Reshaping a minibinder against a DinB superfamily protein

The target was a DinB superfamily protein from Bacteroidota, or possibly one domain of it: MDKRQSLLKSVALARHQFIQAASGLTYEQSQFKPTPDVWSVVDNVEHMVWAEMGGINGIWKTLDGIRNKKPIWTGEAIHHGLPIEKIIEKTWKEKEQVPEIAKPRWGGSVDYWIEALANCQNMLEALCDEMDGYDLEQIIYPHIISGPLNVVQRLEFLRFHLNRHQRQIENLKSLPDFPLAR

The starting design was a 70-residue minibinder: GKKIDFESGKLSDDDFSDIYNDPAPFFSFIKFLSQSKHPRKAFKLLESFFDFVARVTGDDSFFFFFFSSQ

Structure prediction before any mutation:
Amino acid sequence: MDKRQSLLKSVALARHQFIQAASGLTYEQSQFKPTPDVWSVVDNVEHMVWAEMGGINGIWKTLDGIRNKKPIWTGEAIHHGLPIEKIIEKTWKEKEQVPEIAKPRWGGSVDYWIEALANCQNMLEALCDEMDGYDLEQIIYPHIISGPLNVVQRLEFLRFHLNRHQRQIENLKSLPDFPLAR
Amino acid sequence: GKKIDFESGKLSDDDFSDIYNDPAPFFSFIKFLSQSKHPRKAFKLLESFFDFVARVTGDDSFFFFFFSSQ
């Protein structure tokens, strides 16, 4: 199994687990917020869709620039060879602000956002096919918090991000105030 | 409802503003393209949308990435 297939498989597993955590909820359960500043289940799923679409776009733009000999970023790969967990440990601060486009604001049916998130796997796999013939470690551009990340690190980040927001959903479901299923 | 002509490939800033406020038709069309033989069209449409967002928010495309909330 090559590196790309292993990374895609790890993302697909994390996506499945996240979706399972968000599935099978009543509308009231999916909308529940313990306080106005805490994201609901549907907020977490909506955020994941926007975040992943943004990441897909960033990789696409970087690849397109390399293909056309007009790279969108040139700089030092200061994180070369590091696993994403080490990079996050070094660079993330607690309570970092989410960019406006990635903030959940639309809401609605959690099933809508789950379907959109499931489709992101198809998009991601198609994007990886577009990278055939390229070294994934050479497709690199900055993350606003972590600095420059190559595609290997971006896929590891996506797995990590899915796991993190899955834990947020599980925490909501464990609260005493979480609505009962009827 | 509003009628966005996704097939034309020539969406205006008003079209993208409408997508920002009601993304369901956009994601449905992205899904259609990604499941067809047109994945590059899906990526280019996505790029055009995020380029619009970068312009109206003032964010550089380099900084438009995955983020987490706490």

The site was a largely helical, hydrophobic surface edged with charges. Binder helix 2 lay against target W50, W113 and M123, while helix 3 covered target M53, I56, W60 and L127, with salt bridges to K61 and E130. The end of helix 1 met the target loop carrying R105 and W106, and the phenylalanine-rich helix 4 reached toward target H143 and I144.

All structures and binding effects here were computed from modelled interfaces, not measured. Each design was made from the current lead and compared with it, beginning with the starting sequence.

1. Y20T, F43I and F66N removed three aromatic rings. Y20 had touched target I101 and R105, F43 a patch of target I56, W60, M123, A126 and L127, and F66 target A51 and F157. The design was predicted to bind more weakly. I43 kept only W60 and L127, and the other two barely reached the target, so lost hydrophobic packing was the likely cost.

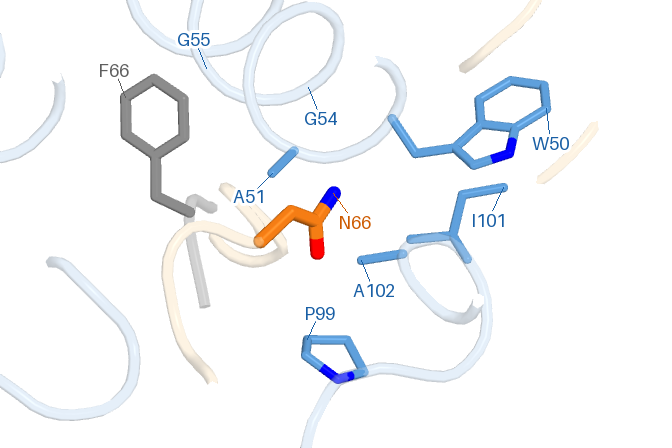
F66N near target W50, A51, G54 and P99, with the old side chain gray, the new one orange and target residues blue. In every panel, a dashed line is a polar contact in that particular model; the discussion ignores those that don't recur across predictions.

2. R40K and F43L came with F63N. R40 had formed a salt bridge with target E130, F43 had filled the patch beside target W60, and F63 had no steady partner. Predicted binding weakened. K40 lost the bridge and L43 reached only target W60 and L127; either change could have been responsible.

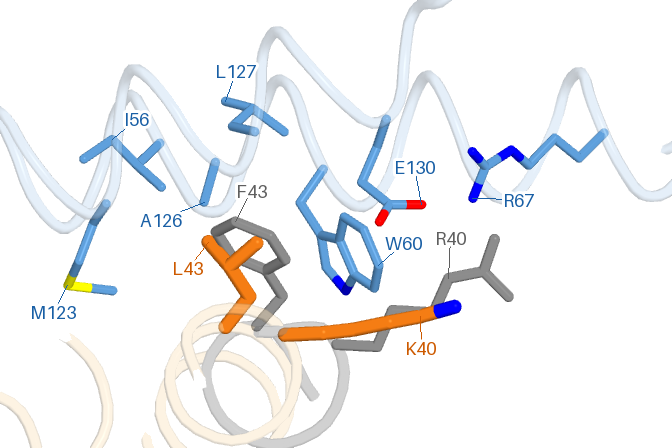
F43L and R40K beside target W60, R67, L127 and E130.

3. A24M, F43L and L46N changed residues that had touched, respectively, target Y112, the W60 patch, and target M53, I56 and N57. This design was predicted to bind far more weakly, and no reliable complex emerged. Placing a polar amide among hydrophobic neighbors while shrinking F43 may have undermined helix 3's grip.

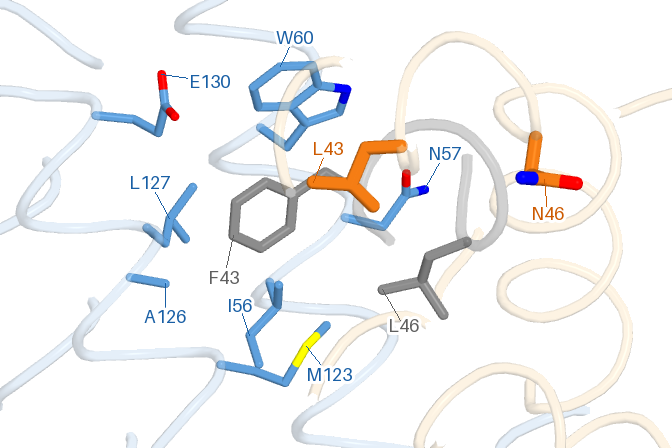
F43L and L46N laid onto the current lead's pose, near target I56, N57 and W60.

4. F43V and K44Q replaced two neighbors of target W60, while F65S removed a ring from target H143 and I144. Much weaker binding was predicted. The binder could not be placed with confidence, so thinner cover over W60 was only a plausible explanation.

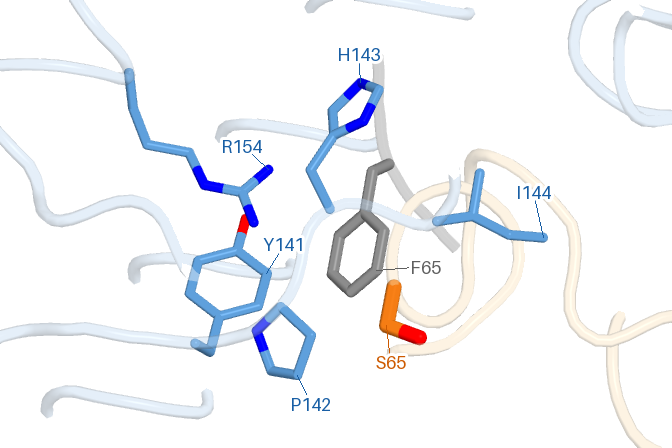
F65S laid onto the current lead's pose, near target H143 and I144.

5. K31H, F43I and S61E altered a salt bridge to target E115, the ring on the W60 patch, and a serine without steady contacts. The design was predicted to bind more weakly. H31 hydrogen-bonded to target N119 and E61 met target I144, but I43 again touched only W60 and L127. The gains apparently did not offset the lost bridge and packing.

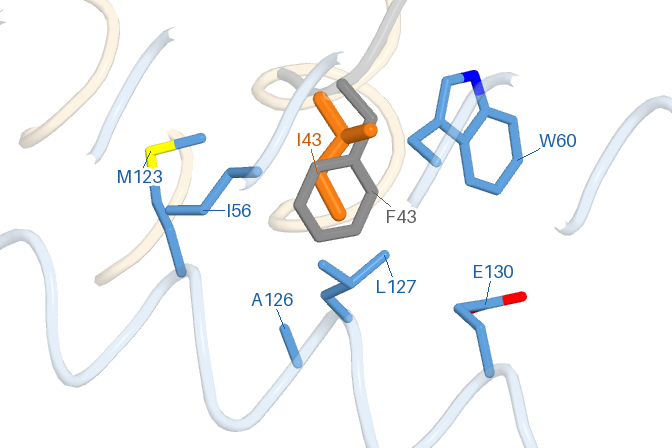
F43I among target I56, W60, M123, A126 and L127.

6. S34A, F49Y and S68F came next. S34 had hydrogen-bonded to target N119, F49 had rested on target W50 and I101, and S68 had grazed the area around target R164. Predicted binding fell. F68 gained target W92, E96 and R164, but the hydrogen bond vanished and both Y49 and binder Y20 lost I101, which probably mattered more.

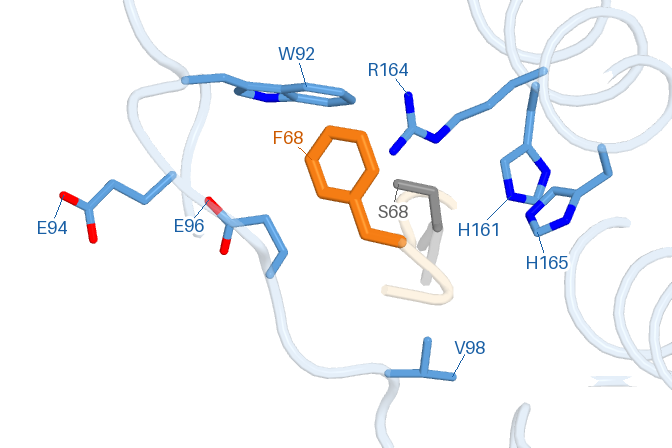
S68F near target W92, E96 and R164.

7. L46G, F49N and F62I changed side chains lying against target M53, I56 and N57, against W50 and I101, and against I72, respectively. Binding was predicted to be far weaker, with no trustworthy pose. Glycine and asparagine offer little hydrophobic surface and are poor helix formers, so both the packing and the stability of helix 3 may have suffered.

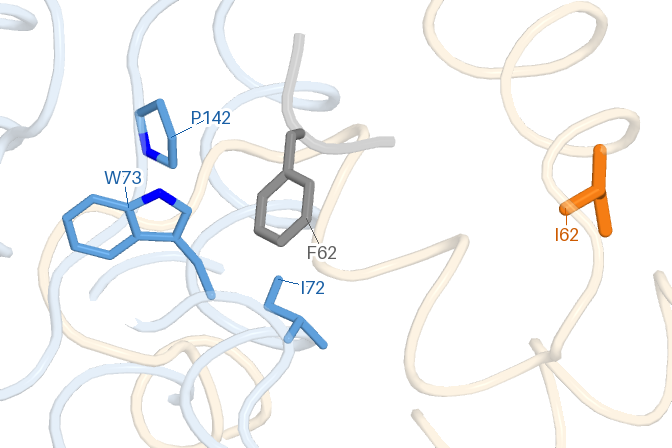
F62I laid onto the current lead's pose, near target I72, W73 and P142.

8. P23F replaced a proline nestled among target W50, W106 and W113. With it came F62Y, at a contact with target I72, and F67V, at one with target H143 and I145. Predicted binding was about the same, and the current lead stayed. In a different pose, F23 kept W50 and W106 while Y62 and V67 had no steady partners, suggesting that those helix 4 contacts were dispensable.

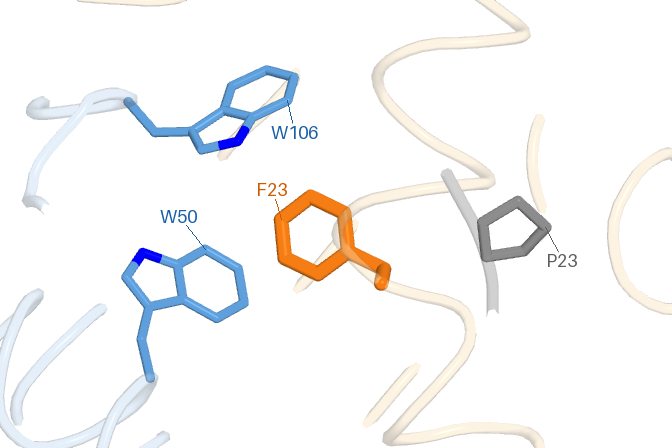
P23F beside target W50 and W106, with the old binder laid onto the new pose.

9. F43W enlarged the ring on the W60 patch, while F65S and F66Q removed rings from target H143 and I144, and A51 and F157. The design was predicted to bind more weakly. W43 reached target E130 but lost I56 and M123, and neither new polar residue held a contact. A larger ring seemed no better suited to the patch, though helix 4 could have shared the blame.

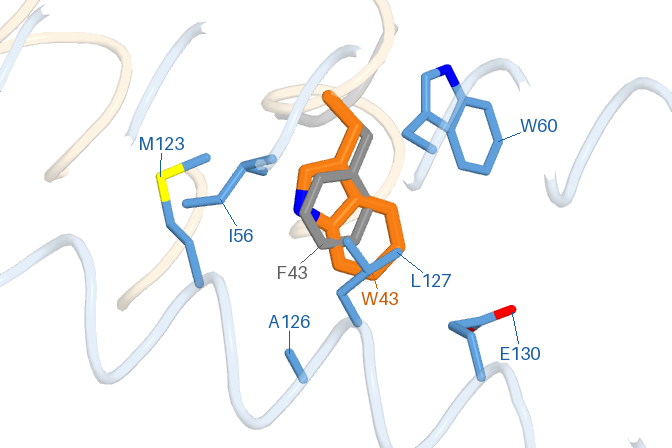
F43W among target I56, W60, M123, L127 and E130.

10. D22L changed a loop residue touching target W106, and F43V and L46F changed the pair covering target I56. Weaker binding was predicted. V43 kept only target W60 and F46 only M53, while L22 just brushed W106. Moving the ring one helical turn apparently failed to replace the original packing.

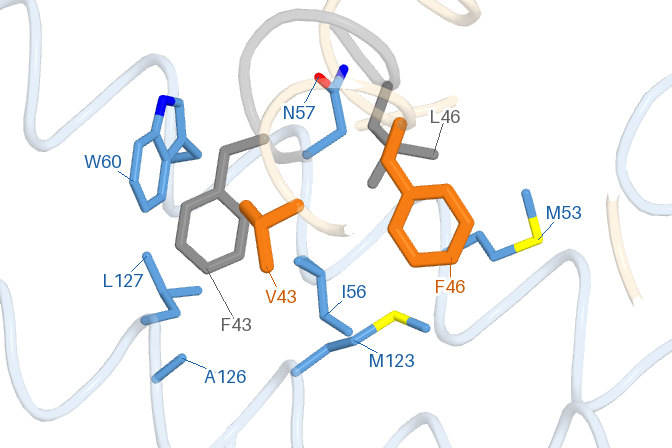
F43V and L46F near target M53, I56, N57 and W60.

11. L46N and F50W altered two residues that shared target M53 and N57, and F67L altered a contact with target H143 and I145. Predicted binding dropped sharply, leaving no dependable pose. F43 was intact this time, so a polar residue at 46 or crowding at 50 was a plausible cause.

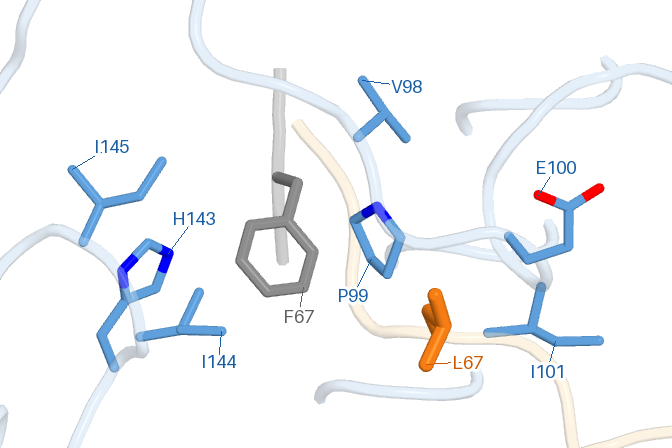
F67L laid onto the current lead's pose, near target P99, H143, I144 and I145.

12. Y20D and N21M replaced residues with backbone hydrogen bonds to target R105 and W106, and F65H replaced the ring on target H143 and I144. The prediction hardly moved, and the substitutions were not kept. D20 and M21 only skimmed W106, while H65 touched target P99 and I144. Neighbors may have compensated: binder I19 took up a backbone bond to W106, and binder F26 met target V49 and W50.

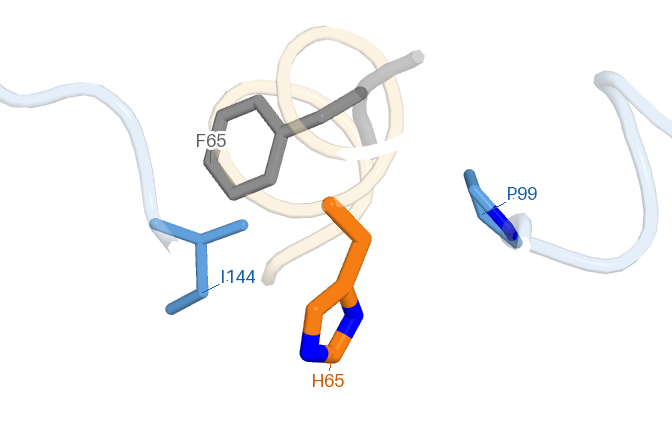
F65H beside target P99 and I144, with the old binder laid onto the new pose.

13. R40E reversed the charge paired with target E130. It came with F67I, at target H143 and I145, and S69Q, at a glancing contact with target V98 and R164. Predicted binding was essentially unchanged, so the current lead stayed. E40 now faced a like charge and Q69 made little contact, but I67 settled against target W92, F157, F160, H161 and R164, possibly balancing the lost bridge.

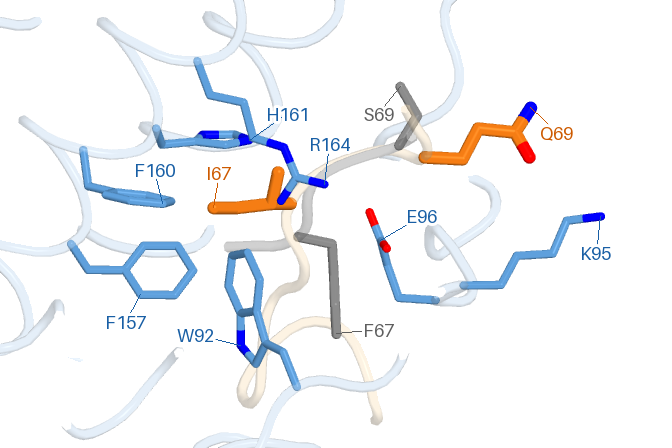
F67I and S69Q near target W92, K95, E96, F157 and F160.

14. D14E, K31A and V53A changed an aspartate with no steady contact, the lysine bridging to target E115, and a valine on target I101. The design was predicted to bind more tightly and became the current lead, carrying all three forward. A31 still touched target N119 and A53 still touched I101, while binder Q35 gained a hydrogen bond to the backbone of target N122 and binder F64 met target P99. Smaller side chains may have let the helices settle differently, but no substitution was tested alone.

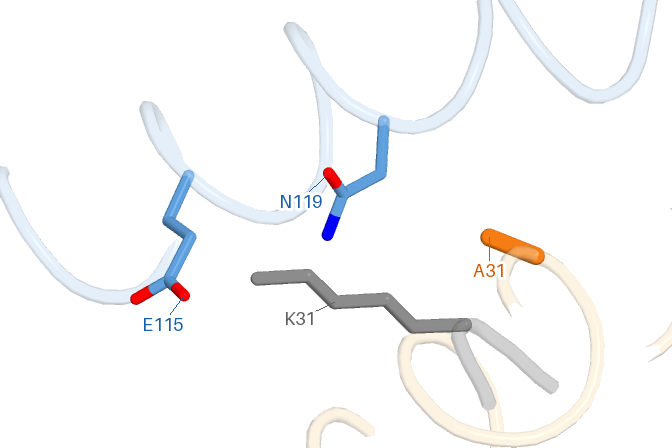
K31A beside target E115 and N119.

15. Y20W enlarged the ring on target I101 and R105, H38D changed a loop residue without steady contacts, and F65K replaced a ring now lying on target G55 and F157. Tighter binding was predicted, and this design became the current lead. The pose shifted: W20 added target W50 and a backbone hydrogen bond to R105, and binder F26 gained target V49, W50 and M53. Neither D38 nor K65 held a contact, so fuller packing around W50 was a likely reason, although the three effects could not be separated.

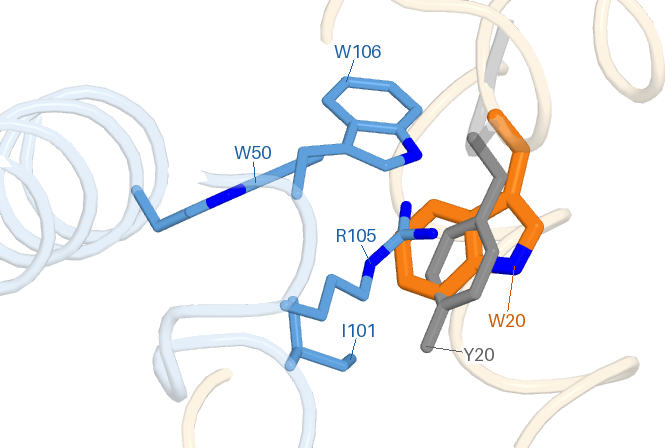
Y20W among target W50, I101, R105 and W106.

16. A31R, A53G and K65E changed residues that had brushed target N119, rested on target I101, and made no steady contact, respectively. The design was predicted to bind about as tightly and was set aside. R31 formed a salt bridge with target E115, and E65 formed one with target R154 plus hydrogen bonds to H143 and I144. These gains were perhaps cancelled as the pose shifted, with G53 losing I101 and binder W20 losing its packing on target W50 and R105.

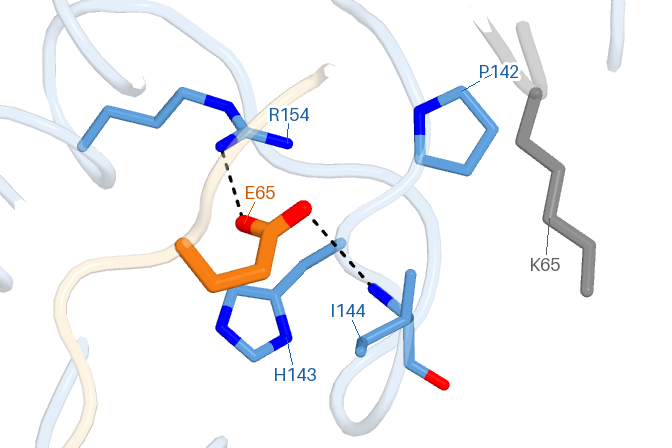
K65E near target H143, I144 and R154, with the old binder laid onto the new pose.

17. S34A trimmed a contact with target N119 and M123, E47Q neutralized a residue hydrogen-bonded to target W60 near D64, and F63D replaced a ring with no steady partner. Predicted binding stayed level, and the current lead was retained. In a shifted pose, A34 kept N119, Q47 kept the hydrogen bond, and D63 grazed target H143 and R154. Repulsion from D64 had apparently cost little.

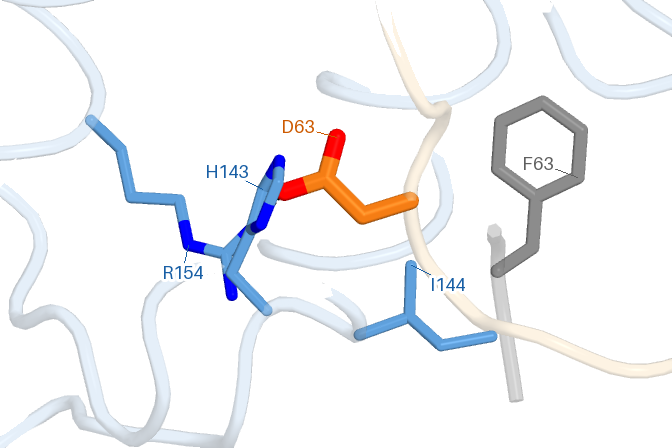
F63D near target H143, I144 and R154, with the old binder laid onto the new pose.

18. P23M, S34H and F43Y changed contacts with target W106, with N119 and M123, and with the W60 patch. The design was predicted to bind far more weakly. It took a different pose, in which M23 touched target W50 and W106 but H34 and Y43 had no steady partners. The added hydroxyl at 43 or the bulk at 34 may not have fitted the earlier arrangement.

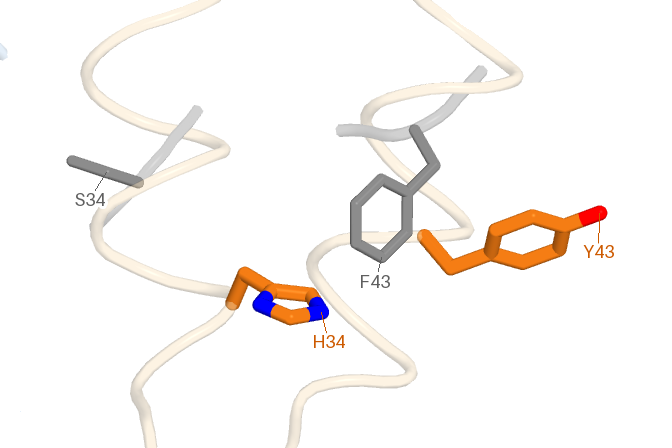
F43Y and S34H, with the old binder laid onto the new pose.

The best was design 15, which carried D14E, Y20W, K31A, H38D, V53A and F65K and was predicted to bind far more tightly than the start: GKKIDFESGKLSDEDFSDIWNDPAPFFSFIAFLSQSKDPRKAFKLLESFFDFAARVTGDDSFFFKFFSSQ

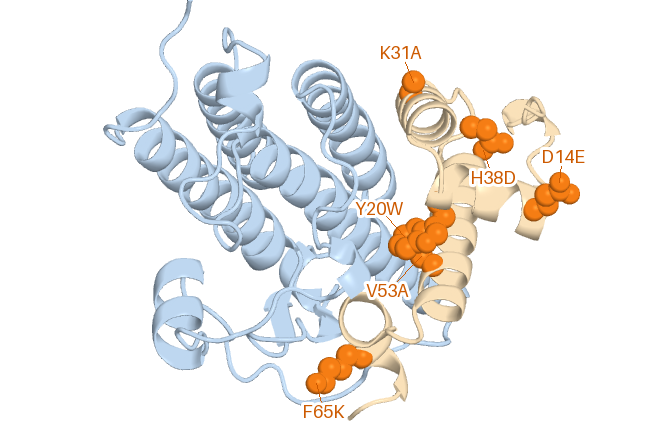
The final complex, with the target pale blue, the binder pale orange and side chains that differ from the start as orange spheres.

The predictions favored a hydrophobic face on binder helix 3: F43 against target I56, W60, A126 and L127, L46 against I56 and N57, F49 against W50, and F50 against M53 and I101. Every design that changed one of these four was predicted to bind more weakly, though always alongside other substitutions. No replacement at 43 did well, whether aliphatic or a larger aromatic, and asparagine or glycine at 46 appeared only in designs with large predicted losses.

Around that core, the predictions favored aromatic cover of target W50 by binder W20 and F26, with F27 on target Y112 and W113. Alanines at binder positions 31 and 53 accompanied a gain, though neither was shown to be essential. Salt bridges at the rim and several helix 4 contacts could be traded with little net effect. On this evidence, a binder should preserve the close hydrophobic fit from target W50 to W60, avoid polar or oversized replacements in the helix 3 core, and not count on extra charge pairs to tighten predicted binding.